The binder covered an exposed strand edge of a DUF306 domain-containing protein from Leucobacter, together with the neighbouring loops and a short helical turn. It was a 66-residue minibinder, and it met the target by pairing one of its own strands with that edge.

Target sequence: MAAGVLALSLSACGTPGGGAAQSGESGEGNRVDVGQEVLGSWSSDEKGTPRLEFSEDGTVQGTDGCNGISTSYEVQDDRVVLKEFASTLKACLGVDDWLRGVHEVRPEGDTLLVSNAAGEEIGELHRDA

Starting binder: GIIVEKPYMTITRDGTRYTVRFKSGRVFTFENAYRLERIADDIYYLYAYDKDGKEEEFYYLNLRPQ

Computed backbone of the complex, before any changes:
Amino acid sequence: MAAGVLALSLSACGTPGGGAAQSGESGEGNRVDVGQEVLGSWSSDEKGTPRLEFSEDGTVQGTDGCNGISTSYEVQDDRVVLKEFASTLKACLGVDDWLRGVHEVRPEGDTLLVSNAAGEEIGELHRDA
Amino acid sequence: GIIVEKPYMTITRDGTRYTVRFKSGRVFTFENAYRLERIADDIYYLYAYDKDGKEEEFYYLNLRPQ
Repeated sequence: MAAGVLALSLSACGTPGGGAAQSGESGEGNRVDVGQEVLGSWSSDEKGTPRLEFSEDGTVQGTDGCNGISTSYEVQDDRVVLKEFASTLKACLGVDDWLRGVHEVRPEGDTLLVSNAAGEEIGELHRDA
Repeated sequence: GIIVEKPYMTITRDGTRYTVRFKSGRVFTFENAYRLERIADDIYYLYAYDKDGKEEEFYYLNLRPQ
């Protein structure tokens, strides 16, 4: 039986199991699982409200503020890479459509860092509540 | 016929139909298109009309390999 109880992760921080402990080693720490952290919706307050929403089924949907973005993604180490996509090419006054250049993203807390295929950071989005 | 050929995808044109096929199996198909313009490596504009042929409807194609 798994009394793990009960652990209670709360009280019995013993040697073998336990809640918490110190049993880890140094290099491992609080490694972020970017595949989990990227899930959900991210946007920017600028005109057009550019946004990306990442789903558990491997799809990403959104807009660059004017034209849609729809494709799939893969997780590679600490970053998320978007696959090929096609979109309409309409112009919207006052909208900076920078997000259509997206190739990879990397979540860092409530900020999503967005880079193009050359590895240059082209902007940021922020996690929607 | 084939108008763009890369190891990971091809673009073919048959009249006004343009088809992009990736080795992964992904396919984009565009009807009523008449011009493909390469903007950068693996980035294209595709010039087309809507399904009724009345208004232009252009596309941005991001075809970069994974």

In the starting model, the binder's seventh strand made backbone hydrogen bonds from Phe58, Tyr60 and Asn62 to target Leu89, Ser87 and Phe85, respectively. Binder Phe22, Arg26 and Phe28 gathered around target Glu84, while the tail reached target Ala117 and Lys83. All mutations were in the binder, and every residue numbered 70 or above belongs to the target. The structures and binding effects described here were computed, and none was measured at the bench.

## Mutant 1: Phe22Arg

Phe22, on the binder's third strand, rested against target Glu84. With arginine there, the mutant ranked lower than the starting design in the prediction. Arg22 kept the contact and added a salt bridge to Glu84. That glutamate already had a partner in binder Arg26, so a second positive charge probably gained too little to pay for the lost aromatic ring.

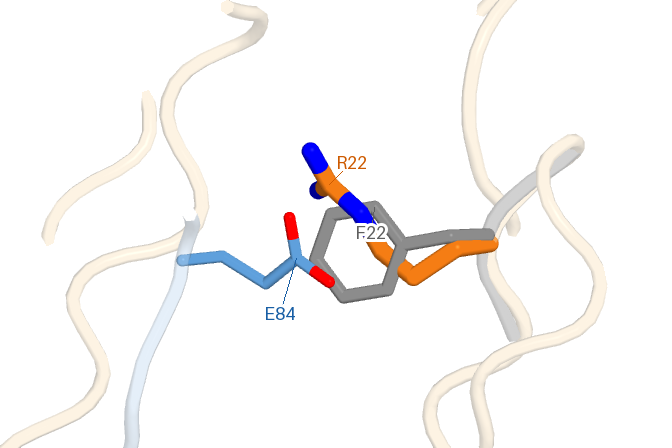
Phe22Arg beside target Glu84, with the old side chain in gray, the new one in orange and target residues in blue. These views use one predicted model apiece and draw its polar contacts as dashes; the text follows the consensus of the predictions, so the two can differ.

## Mutant 2: Phe30Leu/Gln66Phe

Phe30, on the fourth strand, only grazed target Ala86, and the terminal Gln66 lay against target Lys83. The pair was predicted to impair binding severely. The mutant had no reliable placement on the target, so there were no new contacts to read, and either the lost ring or the added one could have been responsible.

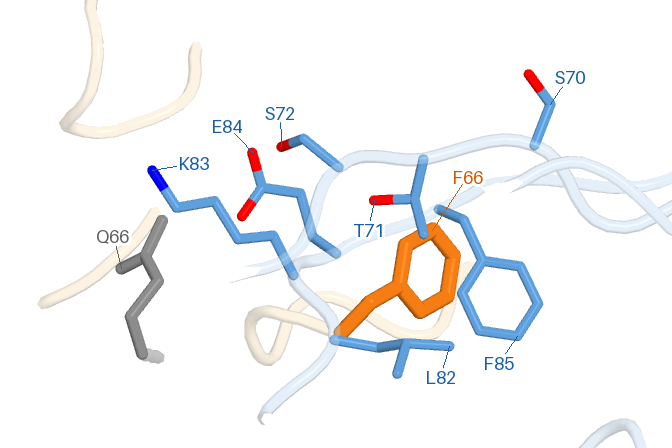
Gln66Phe near target Thr71, Leu82, Lys83 and Glu84.

## Mutant 3: Phe22Tyr/Arg64Lys

Phe22 touched target Glu84, and Arg64, in the tail, touched target Ala117. This mutant came out ahead in the prediction and became the current lead.

Tyr22 stayed on Glu84, while Lys64 reached target His103 as well as Ala117. Elsewhere in the binder, Phe30 settled onto Ala86, Tyr45 gained a hydrogen bond to Arg100, Asn62 gained one to the Arg100 backbone, and Tyr60 lost its contact with Phe85. Both substitutions preserved the character of the side chain and seem to have allowed a better seating, though neither could be credited alone.

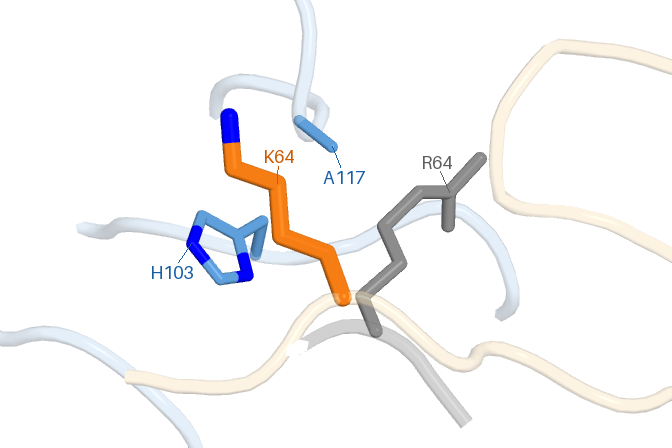
Arg64Lys beside target His103 and Ala117.

## Mutant 4: Tyr59Asn/Pro65Tyr

Tyr59, in the pairing strand, leaned on target Thr88, while Pro65 lightly brushed target Glu84 and His103. The mutant fell far behind the current lead in the prediction, with no dependable bound arrangement. Asparagine favors strands less than tyrosine does, and removing a proline loosens the backbone, so either change might have unsettled this end of the binder.

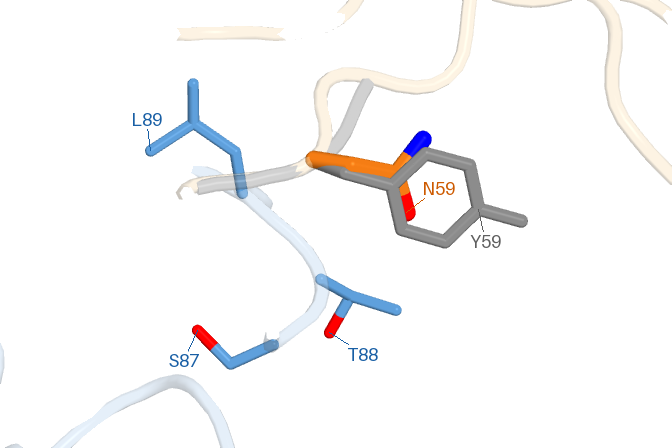
Tyr59Asn opposite target Ser87, Thr88 and Leu89.

## Mutant 5: Lys64Asp

Lys64 lay across target His103 and Ala117. Aspartate in its place was expected to hurt binding badly, and the model no longer settled on a convincing complex. A short acid cannot offer lysine's long aliphatic stem, and its negative charge probably sat poorly against a target already rich in acidic residues.

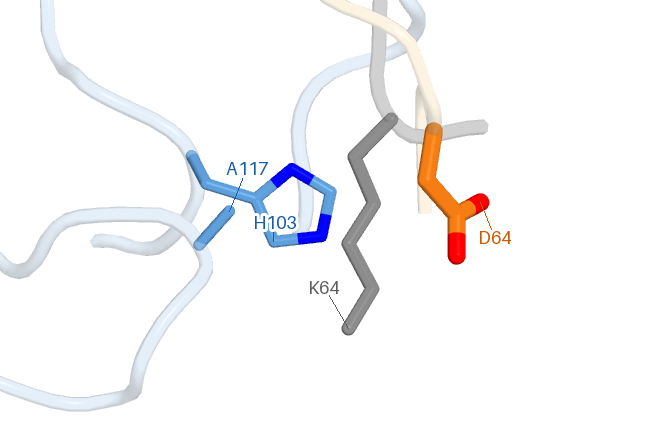
Lys64Asp beside target His103 and Ala117.

## Mutant 6: Asn62Ile

Asn62 paired with the backbone of target Phe85, lay against that residue, and hydrogen-bonded to the backbone of target Arg100 and Val102. The isoleucine mutant ranked far lower in the prediction, and its position on the target was uncertain. A hydrocarbon side chain cannot replace the amide's hydrogen bonds, so it likely left those target backbone groups without a partner.

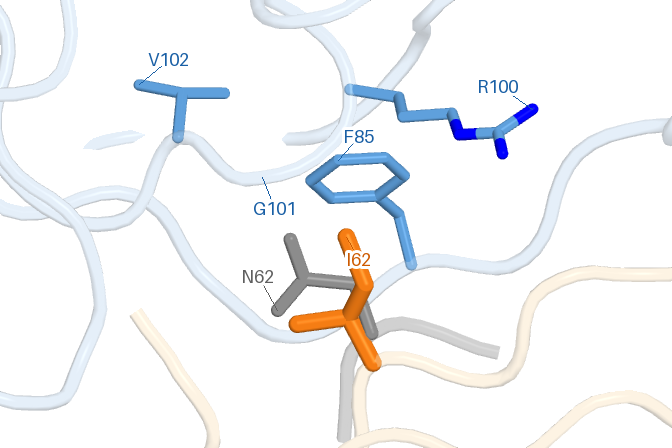
Asn62Ile among target Phe85, Arg100, Gly101 and Val102.

## Mutant 7: Phe58Leu/Leu63Lys

Phe58 met target Leu89 through both backbone pairing and side-chain contact, whereas Leu63 made only glancing contact with target Glu84 and Phe85. Predicted binding dropped sharply, and no trustworthy complex emerged. Less cover over Leu89 or a charge in place of a hydrophobic residue could explain it, but the two were not separated.

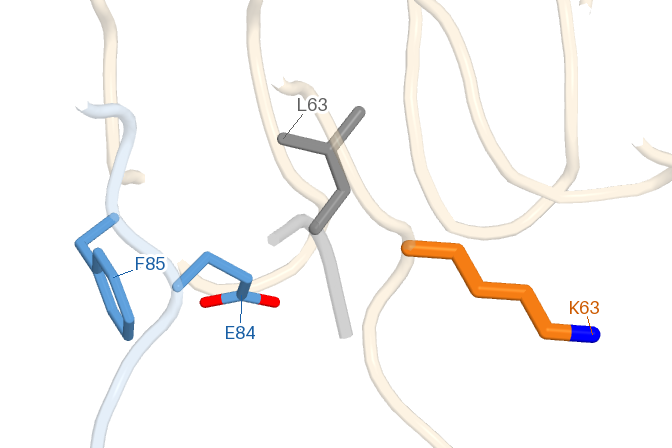
Leu63Lys near target Glu84 and Phe85.

## Mutant 8: Tyr60His

Tyr60, in the middle of the pairing strand, bonded to the backbone of target Ser87 and touched target Leu89 and Arg100. Histidine was predicted to impair binding greatly, leaving the docking unresolved. Its backbone could in principle make the same bond, so the likelier cause was a ring too small and polar to span Leu89 and Arg100.

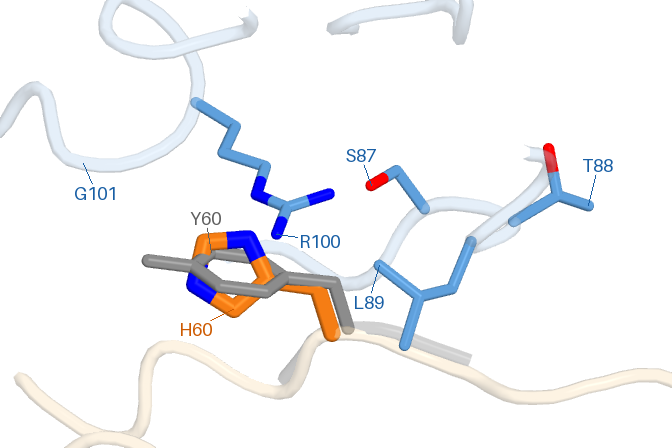
Tyr60His near target Ser87, Leu89 and Arg100.

## Mutant 9: Gln66Ile

In the current lead, Gln66 hydrogen-bonded to the backbone of target Val81 and lay against Val81 and Lys83. Isoleucine was predicted to improve binding, and the mutant became the current lead, carrying Tyr22 and Lys64 with it.

Ile66 gave up the hydrogen bond but nestled against target Tyr73, Glu74, Val81, Leu82 and Lys83. Valine, leucine, tyrosine and the stems of charged residues all offer nonpolar surface. Covering it was probably worth more than an exposed hydrogen bond that had to compete with water.

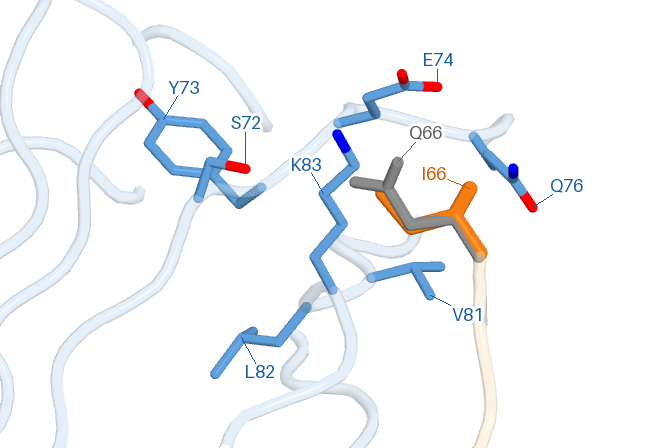
Gln66Ile beside target Tyr73, Glu74, Val81, Leu82 and Lys83.

## Mutant 10: Arg26Met/Lys64Glu

Arg26, on the fourth strand, held target Glu84 by a salt bridge, a hydrogen bond to its backbone and close contact. Lys64 touched target His103 and Ala117. The double mutant came out far behind in the prediction and could not be placed with confidence. Methionine cannot form the salt bridge, and an acid at 64 had already fared badly alone, so both may have contributed.

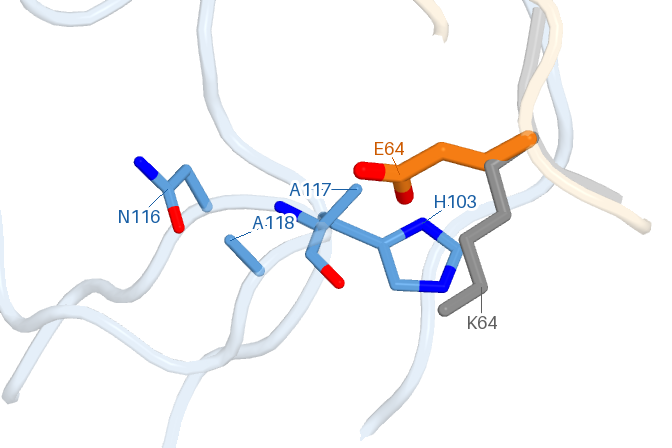
Lys64Glu near target His103, Asn116 and Ala117.

## Mutant 11: Phe28Tyr/Leu63Val

Phe28, on the fourth strand, sat against target Glu84 and Phe85, which Leu63 only skimmed. These modest substitutions ranked much lower in the prediction, with no well-defined binding mode. The added hydroxyl may have lacked room, or the shorter valine may have disturbed the binder's own packing. The contacts did not settle which.

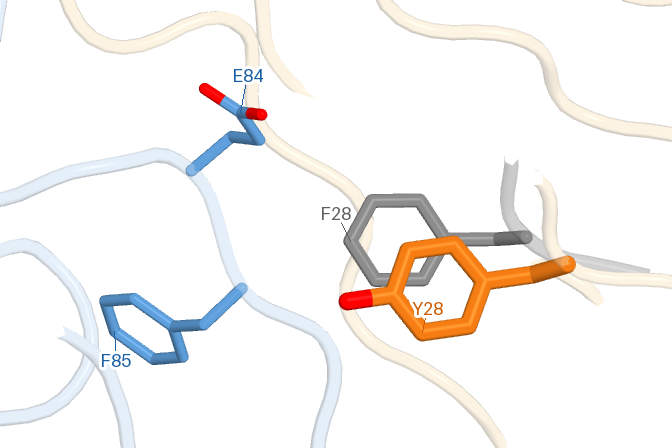
Phe28Tyr beside target Glu84 and Phe85.

## Mutant 12: Tyr22Asn

Tyr22 rested on target Glu84. A large loss of binding was predicted for asparagine, and the complex became poorly defined. Since arginine had also fallen short of an aromatic residue here, the position seemed to need a broad ring, perhaps to support neighbouring binder side chains as well as to cover Glu84.

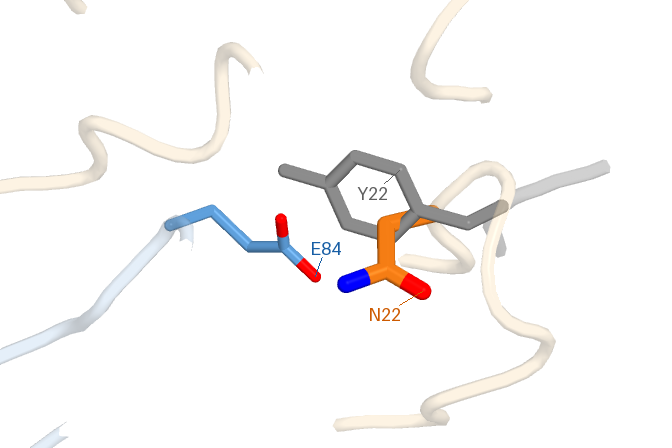
Tyr22Asn beside target Glu84.

## Mutant 13: Arg26Ala/Glu57Gln

Arg26 supplied the salt bridge and a hydrogen bond to target Glu84, while Glu57, in the pairing strand, scarcely reached target Thr88. Together the mutations were expected to hurt binding heavily, and no credible docking remained. Losing the arginine was the more obvious suspect, but it was not tested alone.

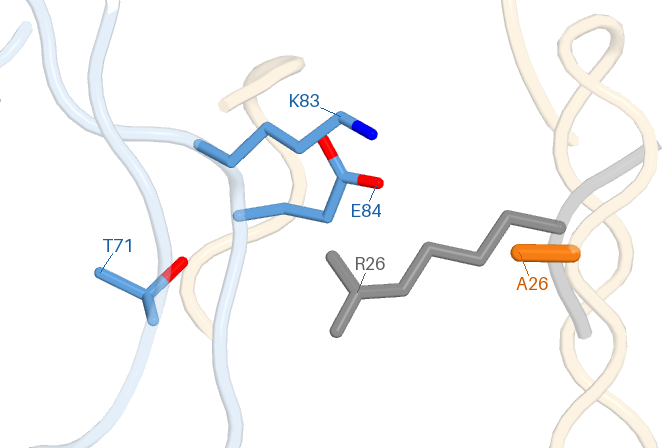
Arg26Ala near target Thr71, Lys83 and Glu84.

## Mutant 14: Tyr60Ser/Pro65Val

Tyr60 paired with target Ser87 and spanned Leu89 and Arg100, and Pro65 lay at the fringe of target Glu84 and His103. The prediction put this mutant far behind the current lead, without a settled position on the target. Serine removes the ring altogether, which fitted the histidine result, although losing the proline may have added to the damage.

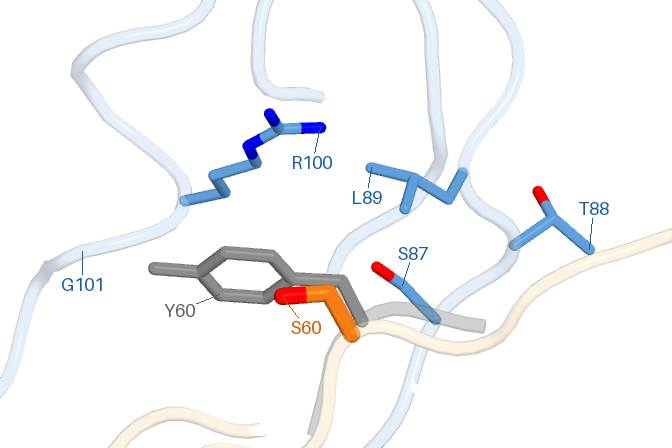
Tyr60Ser near target Ser87, Leu89 and Arg100.

## Mutant 15: Tyr22Phe/Ile66Gln

Tyr22 touched target Glu84, and Ile66 covered the patch around target Val81 and Leu82. Returning both to their starting residues ranked lower in the prediction. Phe22 still met Glu84, but Gln66 made only a hydrogen bond to target Gln76, and binder Phe30 lost its contact with Ala86. This agreed with the earlier gain from isoleucine, while leaving the worth of the Tyr22 hydroxyl unresolved.

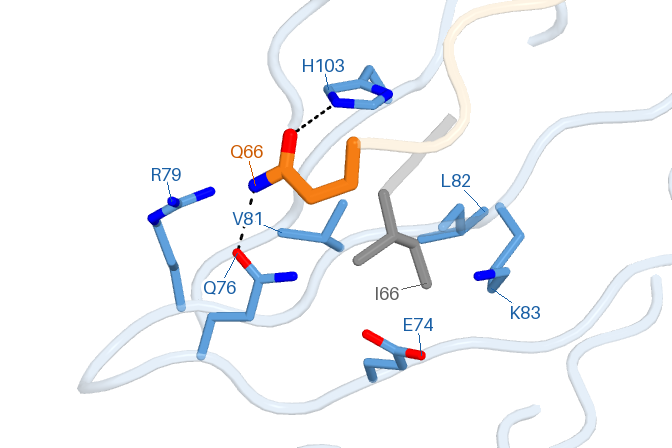
Ile66Gln near target Glu74, Gln76, Val81 and Lys83.

## Mutant 16: Asn62Val

Asn62 linked target Phe85 with the backbone of Arg100 and Val102. Valine was predicted to impair binding drastically, and the model gave no firm placement. Valine suits strands and is smaller than isoleucine, so the similar result pointed toward the missing amide more than toward excess bulk.

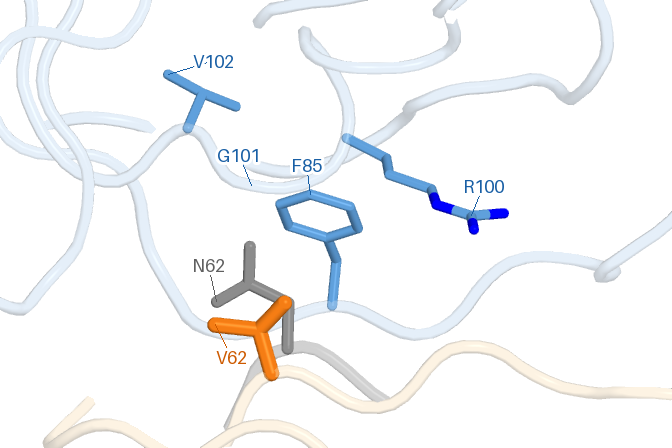
Asn62Val among target Phe85, Arg100, Gly101 and Val102.

## Mutant 17: Phe30Tyr

Phe30 lay against target Ala86. Adding a hydroxyl to its ring sent the mutant far down the predicted ranking, with the bound arrangement left in doubt. So small a contact did not explain so large an effect. Possibly the ring tip occupied a tight, nonpolar space with no partner for a hydroxyl.

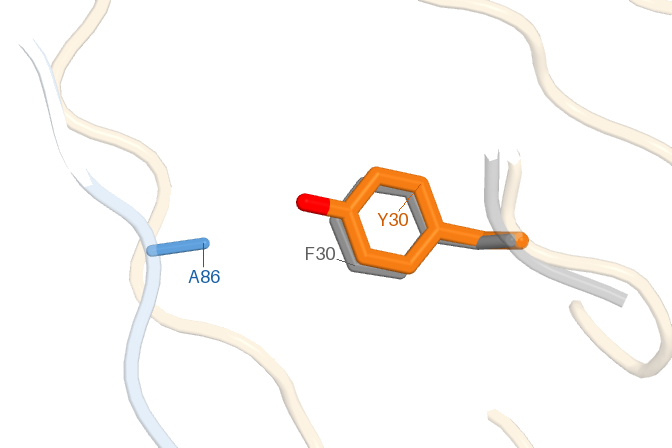
Phe30Tyr beside target Ala86.

## Mutant 18: Asn62Ser

Asn62 paired with target Phe85 and bonded to the main chain of Arg100 and Val102. The serine mutant came out far behind in the prediction, and its docking was unreliable. Polarity alone was apparently not enough. Serine is shorter and has only a hydroxyl, so all the replacements tried here lacked the reach and geometry of asparagine's amide.

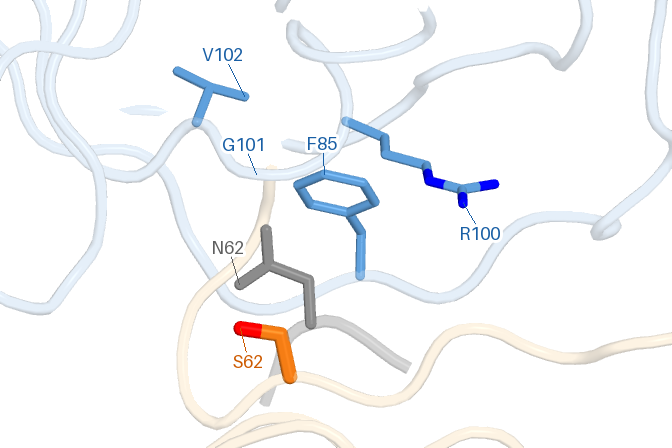
Asn62Ser among target Phe85, Arg100, Gly101 and Val102.

## Mutant 19: Phe58Val

Phe58 paired with the backbone of target Leu89 and lay against its side chain. Valine was expected to hurt binding, so the current lead stayed. Val58 kept both kinds of contact with Leu89, and binder Asp42 newly touched target Ala117. The strand pairing thus survived, but the smaller side chain probably covered the leucine less fully.

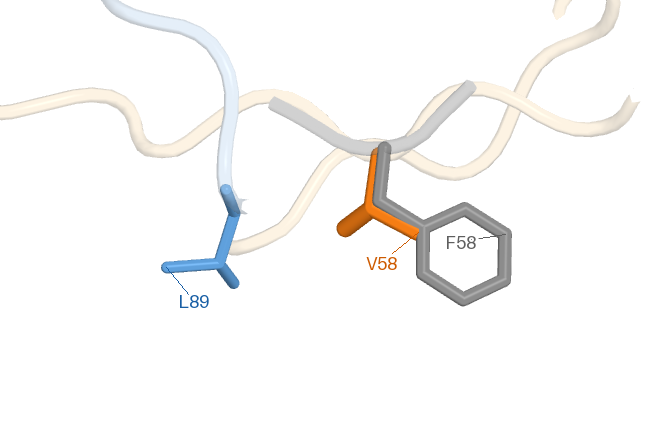
Phe58Val beside target Leu89.

## The best design

The best design was mutant 9, which carried Phe22Tyr/Arg64Lys/Gln66Ile. It ranked far higher than the starting binder in the prediction, and its interface was modelled with confidence.

Final binder: GIIVEKPYMTITRDGTRYTVRYKSGRVFTFENAYRLERIADDIYYLYAYDKDGKEEEFYYLNLKPI

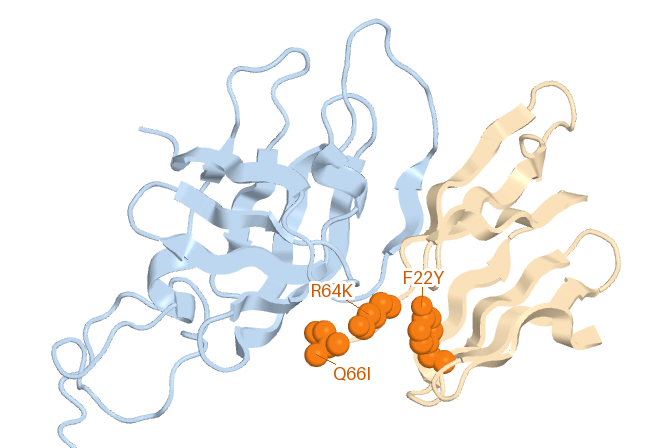
The whole final complex, with the target in pale blue, the binder in pale orange and the side chains that differ from the start as orange spheres.

## What the target wants

The predictions favored a binder strand paired with target Phe85, Ser87 and Leu89, with specific side chains along it. Position 62 needed asparagine to reach the backbone of Arg100 and Val102, and isoleucine, valine and serine all ranked far lower. Position 60 favored tyrosine across Leu89 and Arg100, and position 58 preferred phenylalanine to valine over Leu89. Binder Tyr45, Tyr59 and Leu61 completed this face.

Around target Glu84, the models favored an aromatic ring at 22 over either asparagine or a second arginine. Phe30 did best against Ala86 without a hydroxyl. Arg26 and Phe28 looked worth keeping, as did Tyr59, Leu63 and Pro65, though these were only changed alongside other residues.

In the tail, the predictions favored a long, positive side chain at 64 beside His103 and Ala117, and isoleucine at 66 on the patch around Val81 and Leu82. They argued against acids at 64, against shrinking the aromatic residues of the interface, and against assuming that an extra salt bridge or hydrogen bond would outweigh good nonpolar contact.